Student: The target is a bacterial mannose-6-phosphate isomerase-like protein of the cupin superfamily: MRHQRLRFGRGFRVLFEHRRVQAAQMVLAPGASEGGEGNRHRGADQWLYVVSGNGVAIVAGRRQRLAPGSLLLVERGEEHEIRNTGRTPLRTVNFYAPPAYTGAGKERPAGRPR

The starting binder is an antibody Fv, numbered sequentially along each chain: VH: QVQLQESGPGLVKPSETLSLTCTVSGFLDDDDFDHWVRQAPGKGLEWLGVILNLKIIHYNTPFTSRLTISVDTSKNQFSLKLSSVTAADTAVYYCAREAPFFKVHWGQGTLVTVSS VL: EIVLTQSPDFQSVTPKEKVTITCRASQSVGKFLHWYQQKPDQSPKLLIKHASTLVSGIPSRFSGSGSGTDFTLTINSLEAEDAATYYCQQSEKAPRTFGQGTKLEIK

A model of the two together, with the target as the first chain:
Amino acid sequence: MRHQRLRFGRGFRVLFEHRRVQAAQMVLAPGASEGGEGNRHRGADQWLYVVSGNGVAIVAGRRQRLAPGSLLLVERGEEHEIRNTGRTPLRTVNFYAPPAYTGAGKERPAGRPR
Amino acid sequence: QVQLQESGPGLVKPSETLSLTCTVSGFLDDDDFDHWVRQAPGKGLEWLGVILNLKIIHYNTPFTSRLTISVDTSKNQFSLKLSSVTAADTAVYYCAREAPFFKVHWGQGTLVTVSS
Amino acid sequence: EIVLTQSPDFQSVTPKEKVTITCRASQSVGKFLHWYQQKPDQSPKLLIKHASTLVSGIPSRFSGSGSGTDFTLTINSLEAEDAATYYCQQSEKAPRTFGQGTKLEIK
């Protein structure tokens, strides 16, 4: 069993990785954004859950409002950006399947499917 | 393509209120960030504030007591009012839109001179 | 507030030389650092977004690098039209802030 109580410090941080799933947190200050042009995970799906705060996701040109309890799937290859349009920090937990980042937070190269 | 245009009086007397409007082509979008920035003659760029979600305003700290930013969605406009102006507020004032993927569009700027 | 400090404030440069401008943030901004070019009587023009992404239509002689607190704008072979003032700007959080600017002139 592995356990970690998240403190939601700003920015992106890899949390756990086990077999085919990687957990990470992402916290955006009001008026901040994550992702953008060319931001996509060619080899991984991303599941994003909003713990607190409000924002918008732009995924493959489509806009989706984010609020506490929002669960978003960004499929592999979809270009995306997450924007904090709210008054408070946007706190999210993210799961990549398969893992998309090194422990230092650097994105892994896209591999060929298996 | 989005176009922004600043409008308002080019001359304002000291101690009065500077008032500017930015008109956006098309409509205001609540997932864009709309900014005011100014530049005193011969000086650098100074960020004044931003509108998030068409209603949440953040001001740069020195301006919190004098600056009001507002939105009129029916006219596709956002506005700036700066009270108690002095010669130090003479600047070119820009509006700017930060769309998703950091696509930024600037207005052409309007010079506002504070003088008797 | 995140203070951005550019270096140098001013540089006189010969065409074809490599130019390097630095921007240091008082606290981490991740990759949320952008570079603008501004010529006299013009609005700022975005060159580089997210530290290193070249904006469409900007010449490839411009490049950016860095993350966290230390960032660099590079012009590999300066052209006469590159005479301008350059600003870094962070979008990590409000208040958004600009560096003080770096003025490049051609010798």

Where does it sit?

Tutor: All structures and outcomes here are computed predictions, and none comes from an experiment. The site spans strands and loops. The heavy chain meets target Pro30, Gly31, Val56, Ile58, Arg63, Arg65 and much of Glu79 to Arg87. The light chain faces target Arg10 and residues from Gly31 to Glu37.

Student: The first step pairs heavy Ile56→His with heavy Pro100→Trp. The isoleucine lies against target Gly86 and Arg87, the proline against target Ile58 and Arg83. What happens?

Tutor: Predicted affinity is about unchanged, so the start remains the running best. Histidine keeps both neighbours and hydrogen-bonds to target Arg87. Tryptophan additionally reaches target Val56, Ala57 and Glu81, while heavy Asp31 loses touch with that valine. The extra contacts bring no net gain.

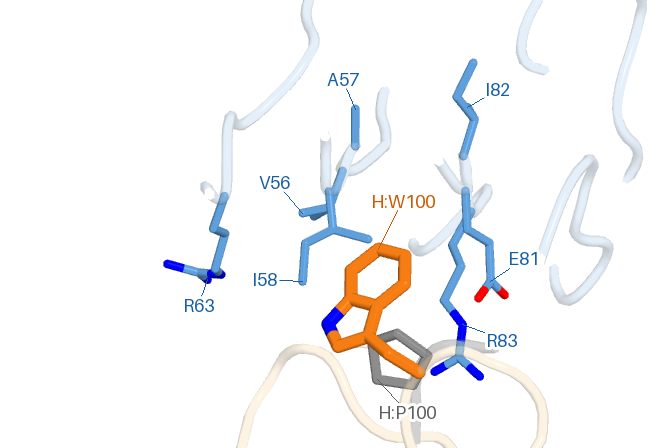
Heavy Pro100→Trp near target Val56, Ile58 and Arg83, with the old side chain gray, the new one orange and the target blue. These views use one predicted model apiece and draw its polar contacts as dashes; the discussion ignores those that don't recur across predictions.

Student: Heavy Phe33, in CDR-H1, rests on target Gly31, Arg83 and Thr85. What about Phe33→Asn?

Tutor: It scores far below the running best, with no reliable pose. A small amide probably cannot cover the surface the phenyl ring does.

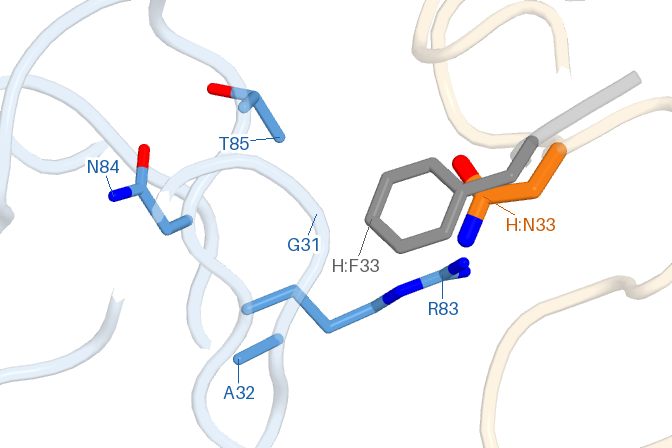
Heavy Phe33→Asn beside target Gly31, Arg83 and Thr85.

Student: Heavy Phe101, in CDR-H3, touches target Gly36, Glu37, Ile58 and Glu79 through Glu81, with a backbone hydrogen bond to Glu81. And Phe101→Ile?

Tutor: Predicted affinity is much lower, and the binder's placement is uncertain. Isoleucine is hydrophobic too, so the ring's shape seems to matter.

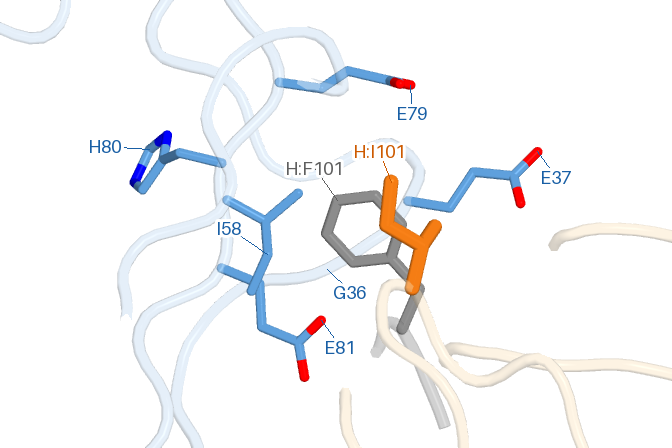
Heavy Phe101→Ile among target Glu37, Ile58 and Glu81.

Student: How does heavy Pro100→Gln fare, where proline meets target Ile58 and Arg83?

Tutor: It scores far below the running best and yields no dependable structure. A flexible, polar residue may sacrifice both nonpolar packing and loop stiffness.

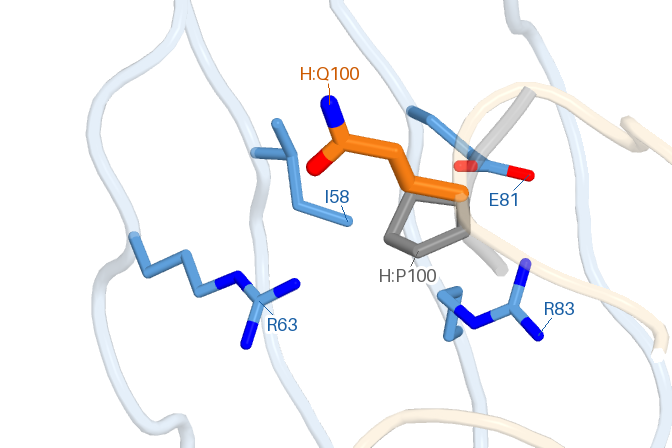
Heavy Pro100→Gln near target Ile58 and Arg83.

Student: Suppose heavy Pro100→Tyr, at that same contact, comes with light Glu92→Gly, whose glutamate forms a salt bridge with target Arg10?

Tutor: Predicted affinity is lower. With two mutations and no trustworthy pose, the loss cannot be assigned to either.

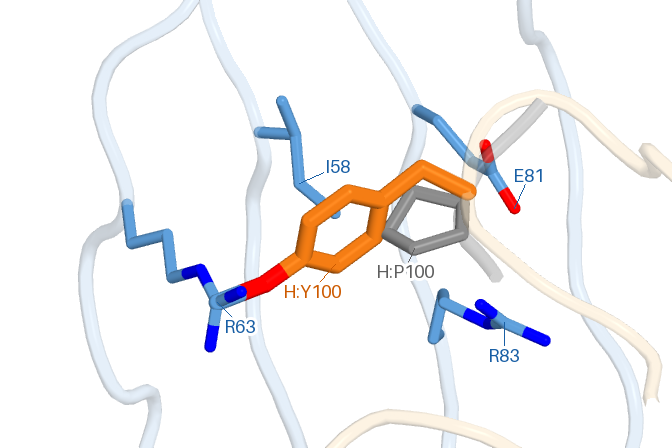
Heavy Pro100→Tyr near target Ile58, Glu81 and Arg83.

Student: What if that salt-bridging glutamate changes alone, as light Glu92→Asp?

Tutor: It scores level with the running best and is not kept. The shorter acid loses the bridge and only grazes target Ala32, while heavy His58 settles against target Pro30. The bridge may be dispensable, or the new packing may compensate.

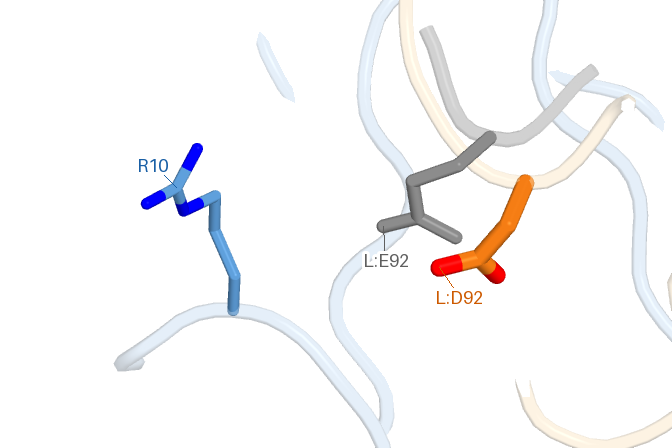
Light Glu92→Asp with target Arg10.

Student: And heavy Phe101→Gly, where the ring lies among target Glu37, Ile58 and Glu81?

Tutor: That scores below the running best, without a clear pose. Glycine has no side chain, so the ring's packing is presumably lost.

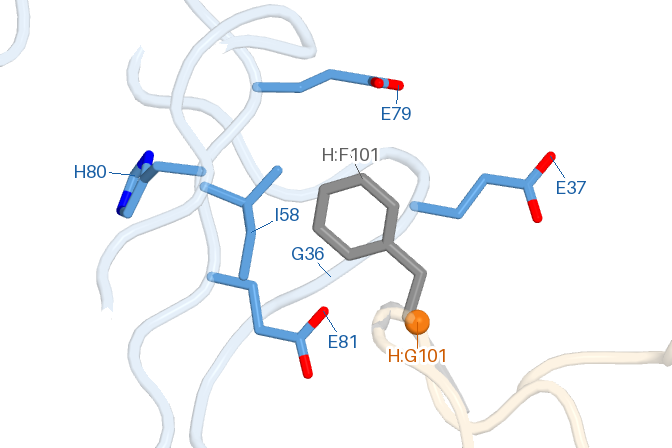
Heavy Phe101→Gly among target Glu37, Ile58 and Glu81.

Student: Light Ala94, in CDR-L3, just brushes target Pro30. What does Ala94→Tyr do?

Tutor: Predicted affinity is far lower, and no convincing complex emerges. The long, rigid side chain may not fit the available space.

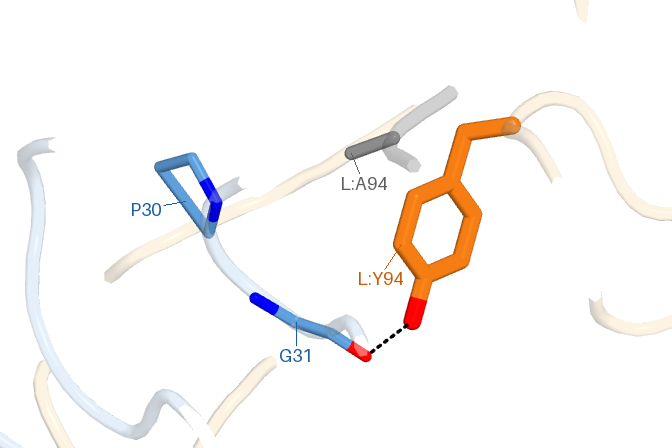
Light Ala94→Tyr beside target Pro30 and Gly31.

Student: The next step combines heavy Phe33→Tyr, at target Gly31, Arg83 and Thr85, with light Lys49→His. That framework lysine makes a salt bridge to target Glu37.

Tutor: The pair scores far below the running best, with its pose unresolved. The added hydroxyl or the loss of lysine's charge could be responsible; this step cannot separate them.

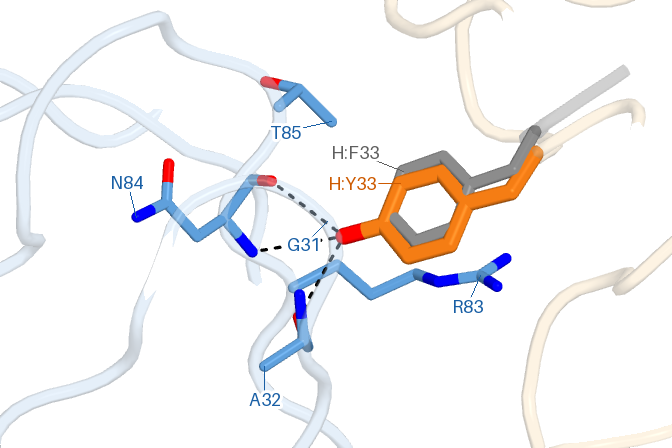
Heavy Phe33→Tyr beside target Gly31, Arg83 and Thr85.

Student: What about heavy Phe101→Leu, against target Ile58 and its neighbours?

Tutor: Predicted affinity is much lower, again without a reliable pose. Neither aliphatic replacement stands in for phenylalanine, suggesting a preference for a flat aromatic face. The contacts do not explain why glycine costs less.

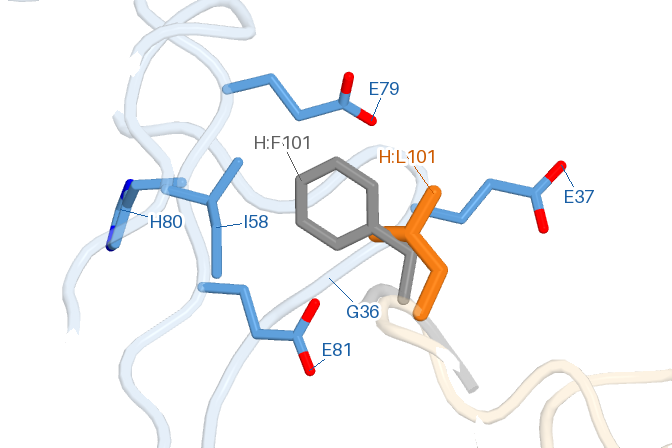
Heavy Phe101→Leu among target Glu37, Ile58 and Glu81.

Student: Light Gln27, in CDR-L1, hydrogen-bonds to target Arg10. How does Gln27→Trp compare?

Tutor: It scores about the same, so the start stays. Tryptophan finds no consistent target contact, which suggests the hydrogen bond contributes little.

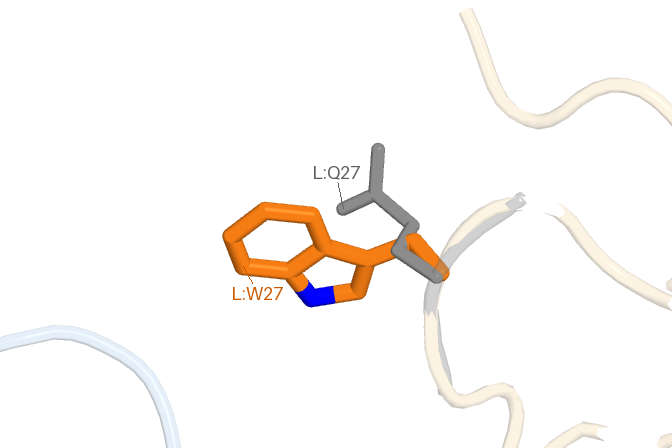
Light Gln27→Trp, with the old binder laid onto the new pose and no target residue near enough to draw.

Student: Heavy His58, in CDR-H2, makes only glancing contact with target Pro30. And His58→Phe?

Tutor: Predicted affinity is higher, and this becomes the running best. Phenylalanine sits against target Pro30, whose nonpolar ring probably suits a phenyl face better than a polar imidazole.

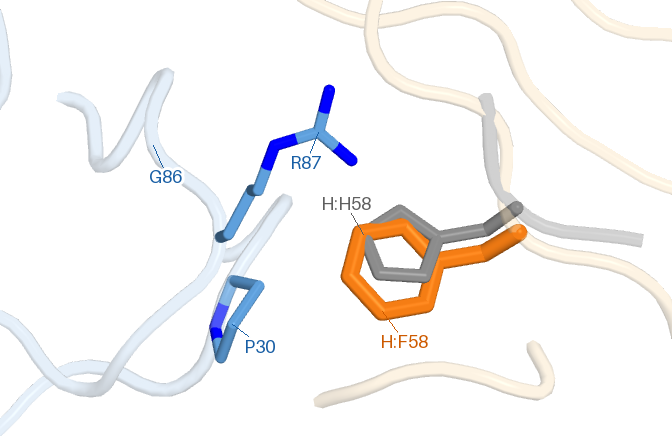
Heavy His58→Phe near target Pro30, Gly86 and Arg87.

Student: With that carried forward, what does heavy Ile56→Gln do at target Gly86 and Arg87?

Tutor: It scores below the running best. Glutamine keeps both contacts and hydrogen-bonds to target Arg87, which heavy Phe58 now touches too. These contacts don't explain the drop, though partly burying an amide may carry a cost.

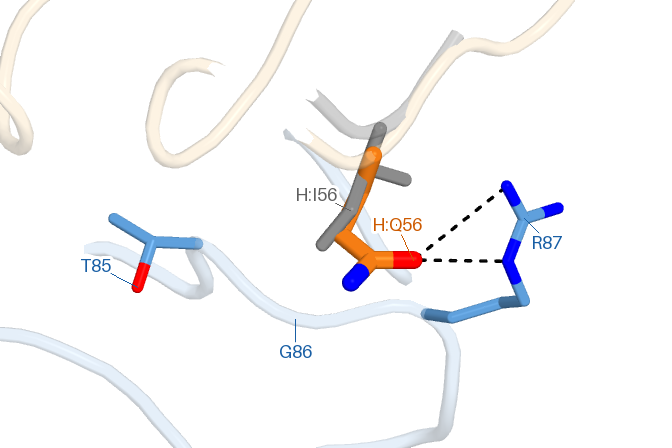
Heavy Ile56→Gln beside target Thr85, Gly86 and Arg87.

Student: In the running best, light Gln27 hardly reaches target Arg10. What about Gln27→Tyr?

Tutor: Predicted affinity holds steady, and the mutation is not kept. Tyrosine makes no lasting target contact, although heavy Phe58 picks up target Arg87. This light-chain position looks peripheral.

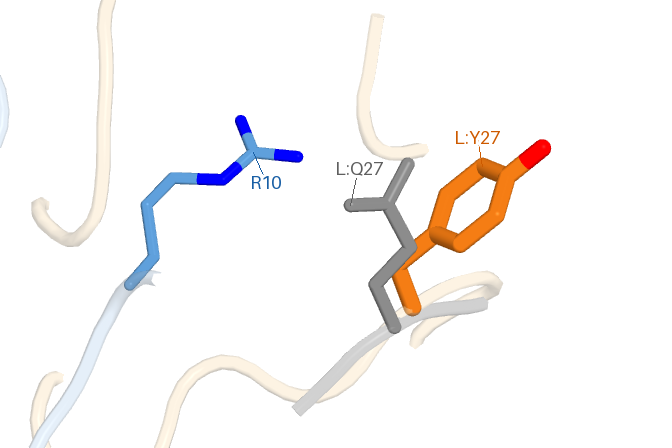
Light Gln27→Tyr with target Arg10.

Student: Now heavy Ile56→Pro comes with light His50→Pro. The isoleucine touches target Gly86 and Arg87, and the histidine hydrogen-bonds to the backbone of target Gly35.

Tutor: Together they score far below the running best, with no credible pose. Proline restricts the backbone and could distort CDR-H2, CDR-L2 or both.

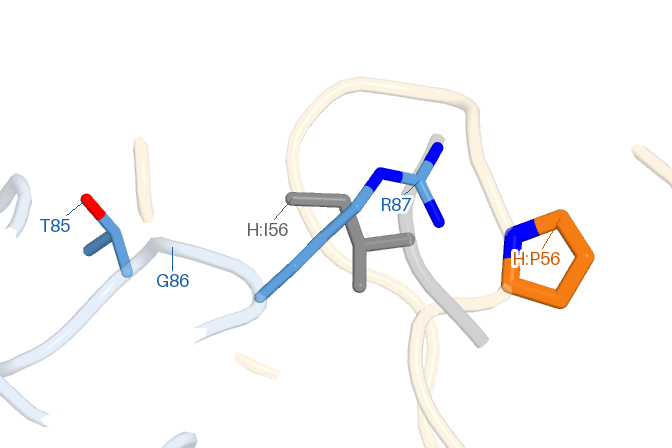
Heavy Ile56→Pro, laid onto the earlier design's pose, near target Gly86 and Arg87.

Student: What does heavy Phe33→Tyr do alone, against target Gly31, Arg83 and Thr85?

Tutor: Predicted affinity is far lower, and the placement is uncertain. So this mutation is harmful even with light Lys49 intact. Perhaps the hydroxyl finds neither room nor a hydrogen-bond partner.

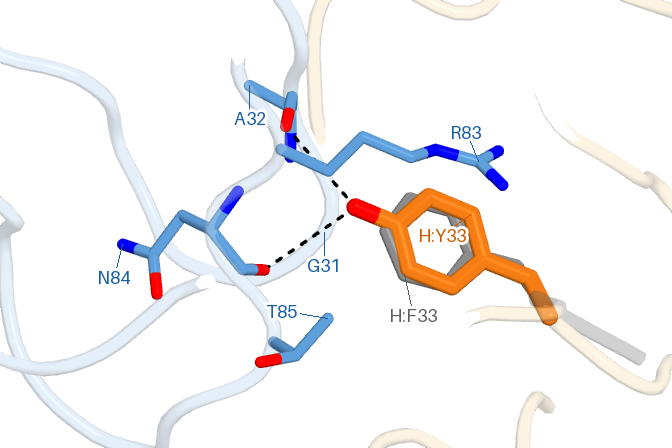
Heavy Phe33→Tyr near target Gly31, Arg83 and Thr85.

Student: And light Ala94→Leu, where alanine skims target Pro30?

Tutor: It scores far above the running best and replaces it. Leucine nestles against target Pro30 and Gly31, and heavy Phe58 gains contact with target Arg87. Leucine plausibly fills a gap that alanine leaves open and tyrosine overfills.

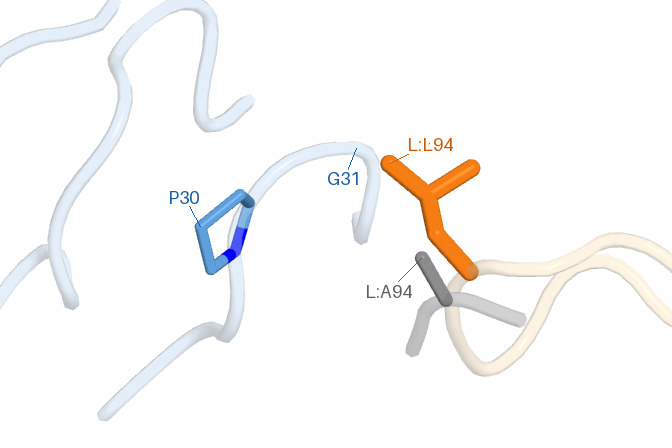
Light Ala94→Leu beside target Pro30 and Gly31.

Student: From there, take heavy Asp30→Lys with light Lys93→Glu. The aspartate forms a salt bridge with target Arg65, and the lysine sits near the similarly charged target Arg10.

Tutor: Predicted affinity is higher, and both mutations are kept. Light Glu93 makes a salt bridge to target Arg10. Heavy Lys30 lies against target Arg65 despite their like charges, while heavy Asp31 gains a bridge to that arginine. Turning repulsion into attraction at target Arg10 may help, but neither mutation is tested alone.

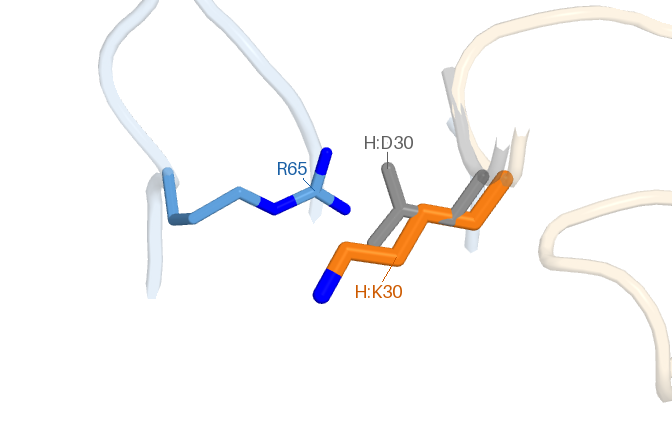
Heavy Asp30→Lys with target Arg65.

Student: Which design is best overall?

Tutor: The one carrying heavy Asp30→Lys and His58→Phe with light Lys93→Glu and Ala94→Leu. Its interface is confidently modelled, and its predicted affinity is far higher than the start's: VH: QVQLQESGPGLVKPSETLSLTCTVSGFLDKDDFDHWVRQAPGKGLEWLGVILNLKIIFYNTPFTSRLTISVDTSKNQFSLKLSSVTAADTAVYYCAREAPFFKVHWGQGTLVTVSS VL: EIVLTQSPDFQSVTPKEKVTITCRASQSVGKFLHWYQQKPDQSPKLLIKHASTLVSGIPSRFSGSGSGTDFTLTINSLEAEDAATYYCQQSEELPRTFGQGTKLEIK

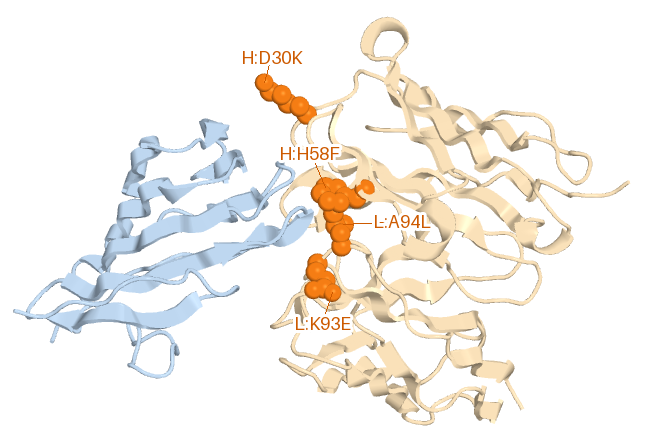
The final complex, with the target pale blue, the binder pale orange and side chains that differ from the start as orange spheres.

Student: So what does this target want from a binder?

Tutor: The predictions favor phenylalanine at heavy 33, against target Gly31, Arg83 and Thr85, and at heavy 101, among target Glu37, Ile58 and Glu81. Every replacement tried at either position scores lower. They also favor nonpolar cover for target Pro30, from phenylalanine at heavy 58 and leucine at light 94.

Around that core, the best design offers acids to the target's arginines: heavy Asp29 and Asp31 to target Arg63, heavy Asp31 also to target Arg65, and light Glu93 to target Arg10. Their individual worth is untested. Light 27 tolerates large aromatics, and light 92 a shorter acid.

The predictions argue against glutamine at heavy 56 or 100, where isoleucine and proline respectively serve well, against tyrosine at light 94, and against paired prolines at heavy 56 and light 50. Here, well-fitted nonpolar packing appears to raise predicted affinity more dependably than an added hydrogen bond.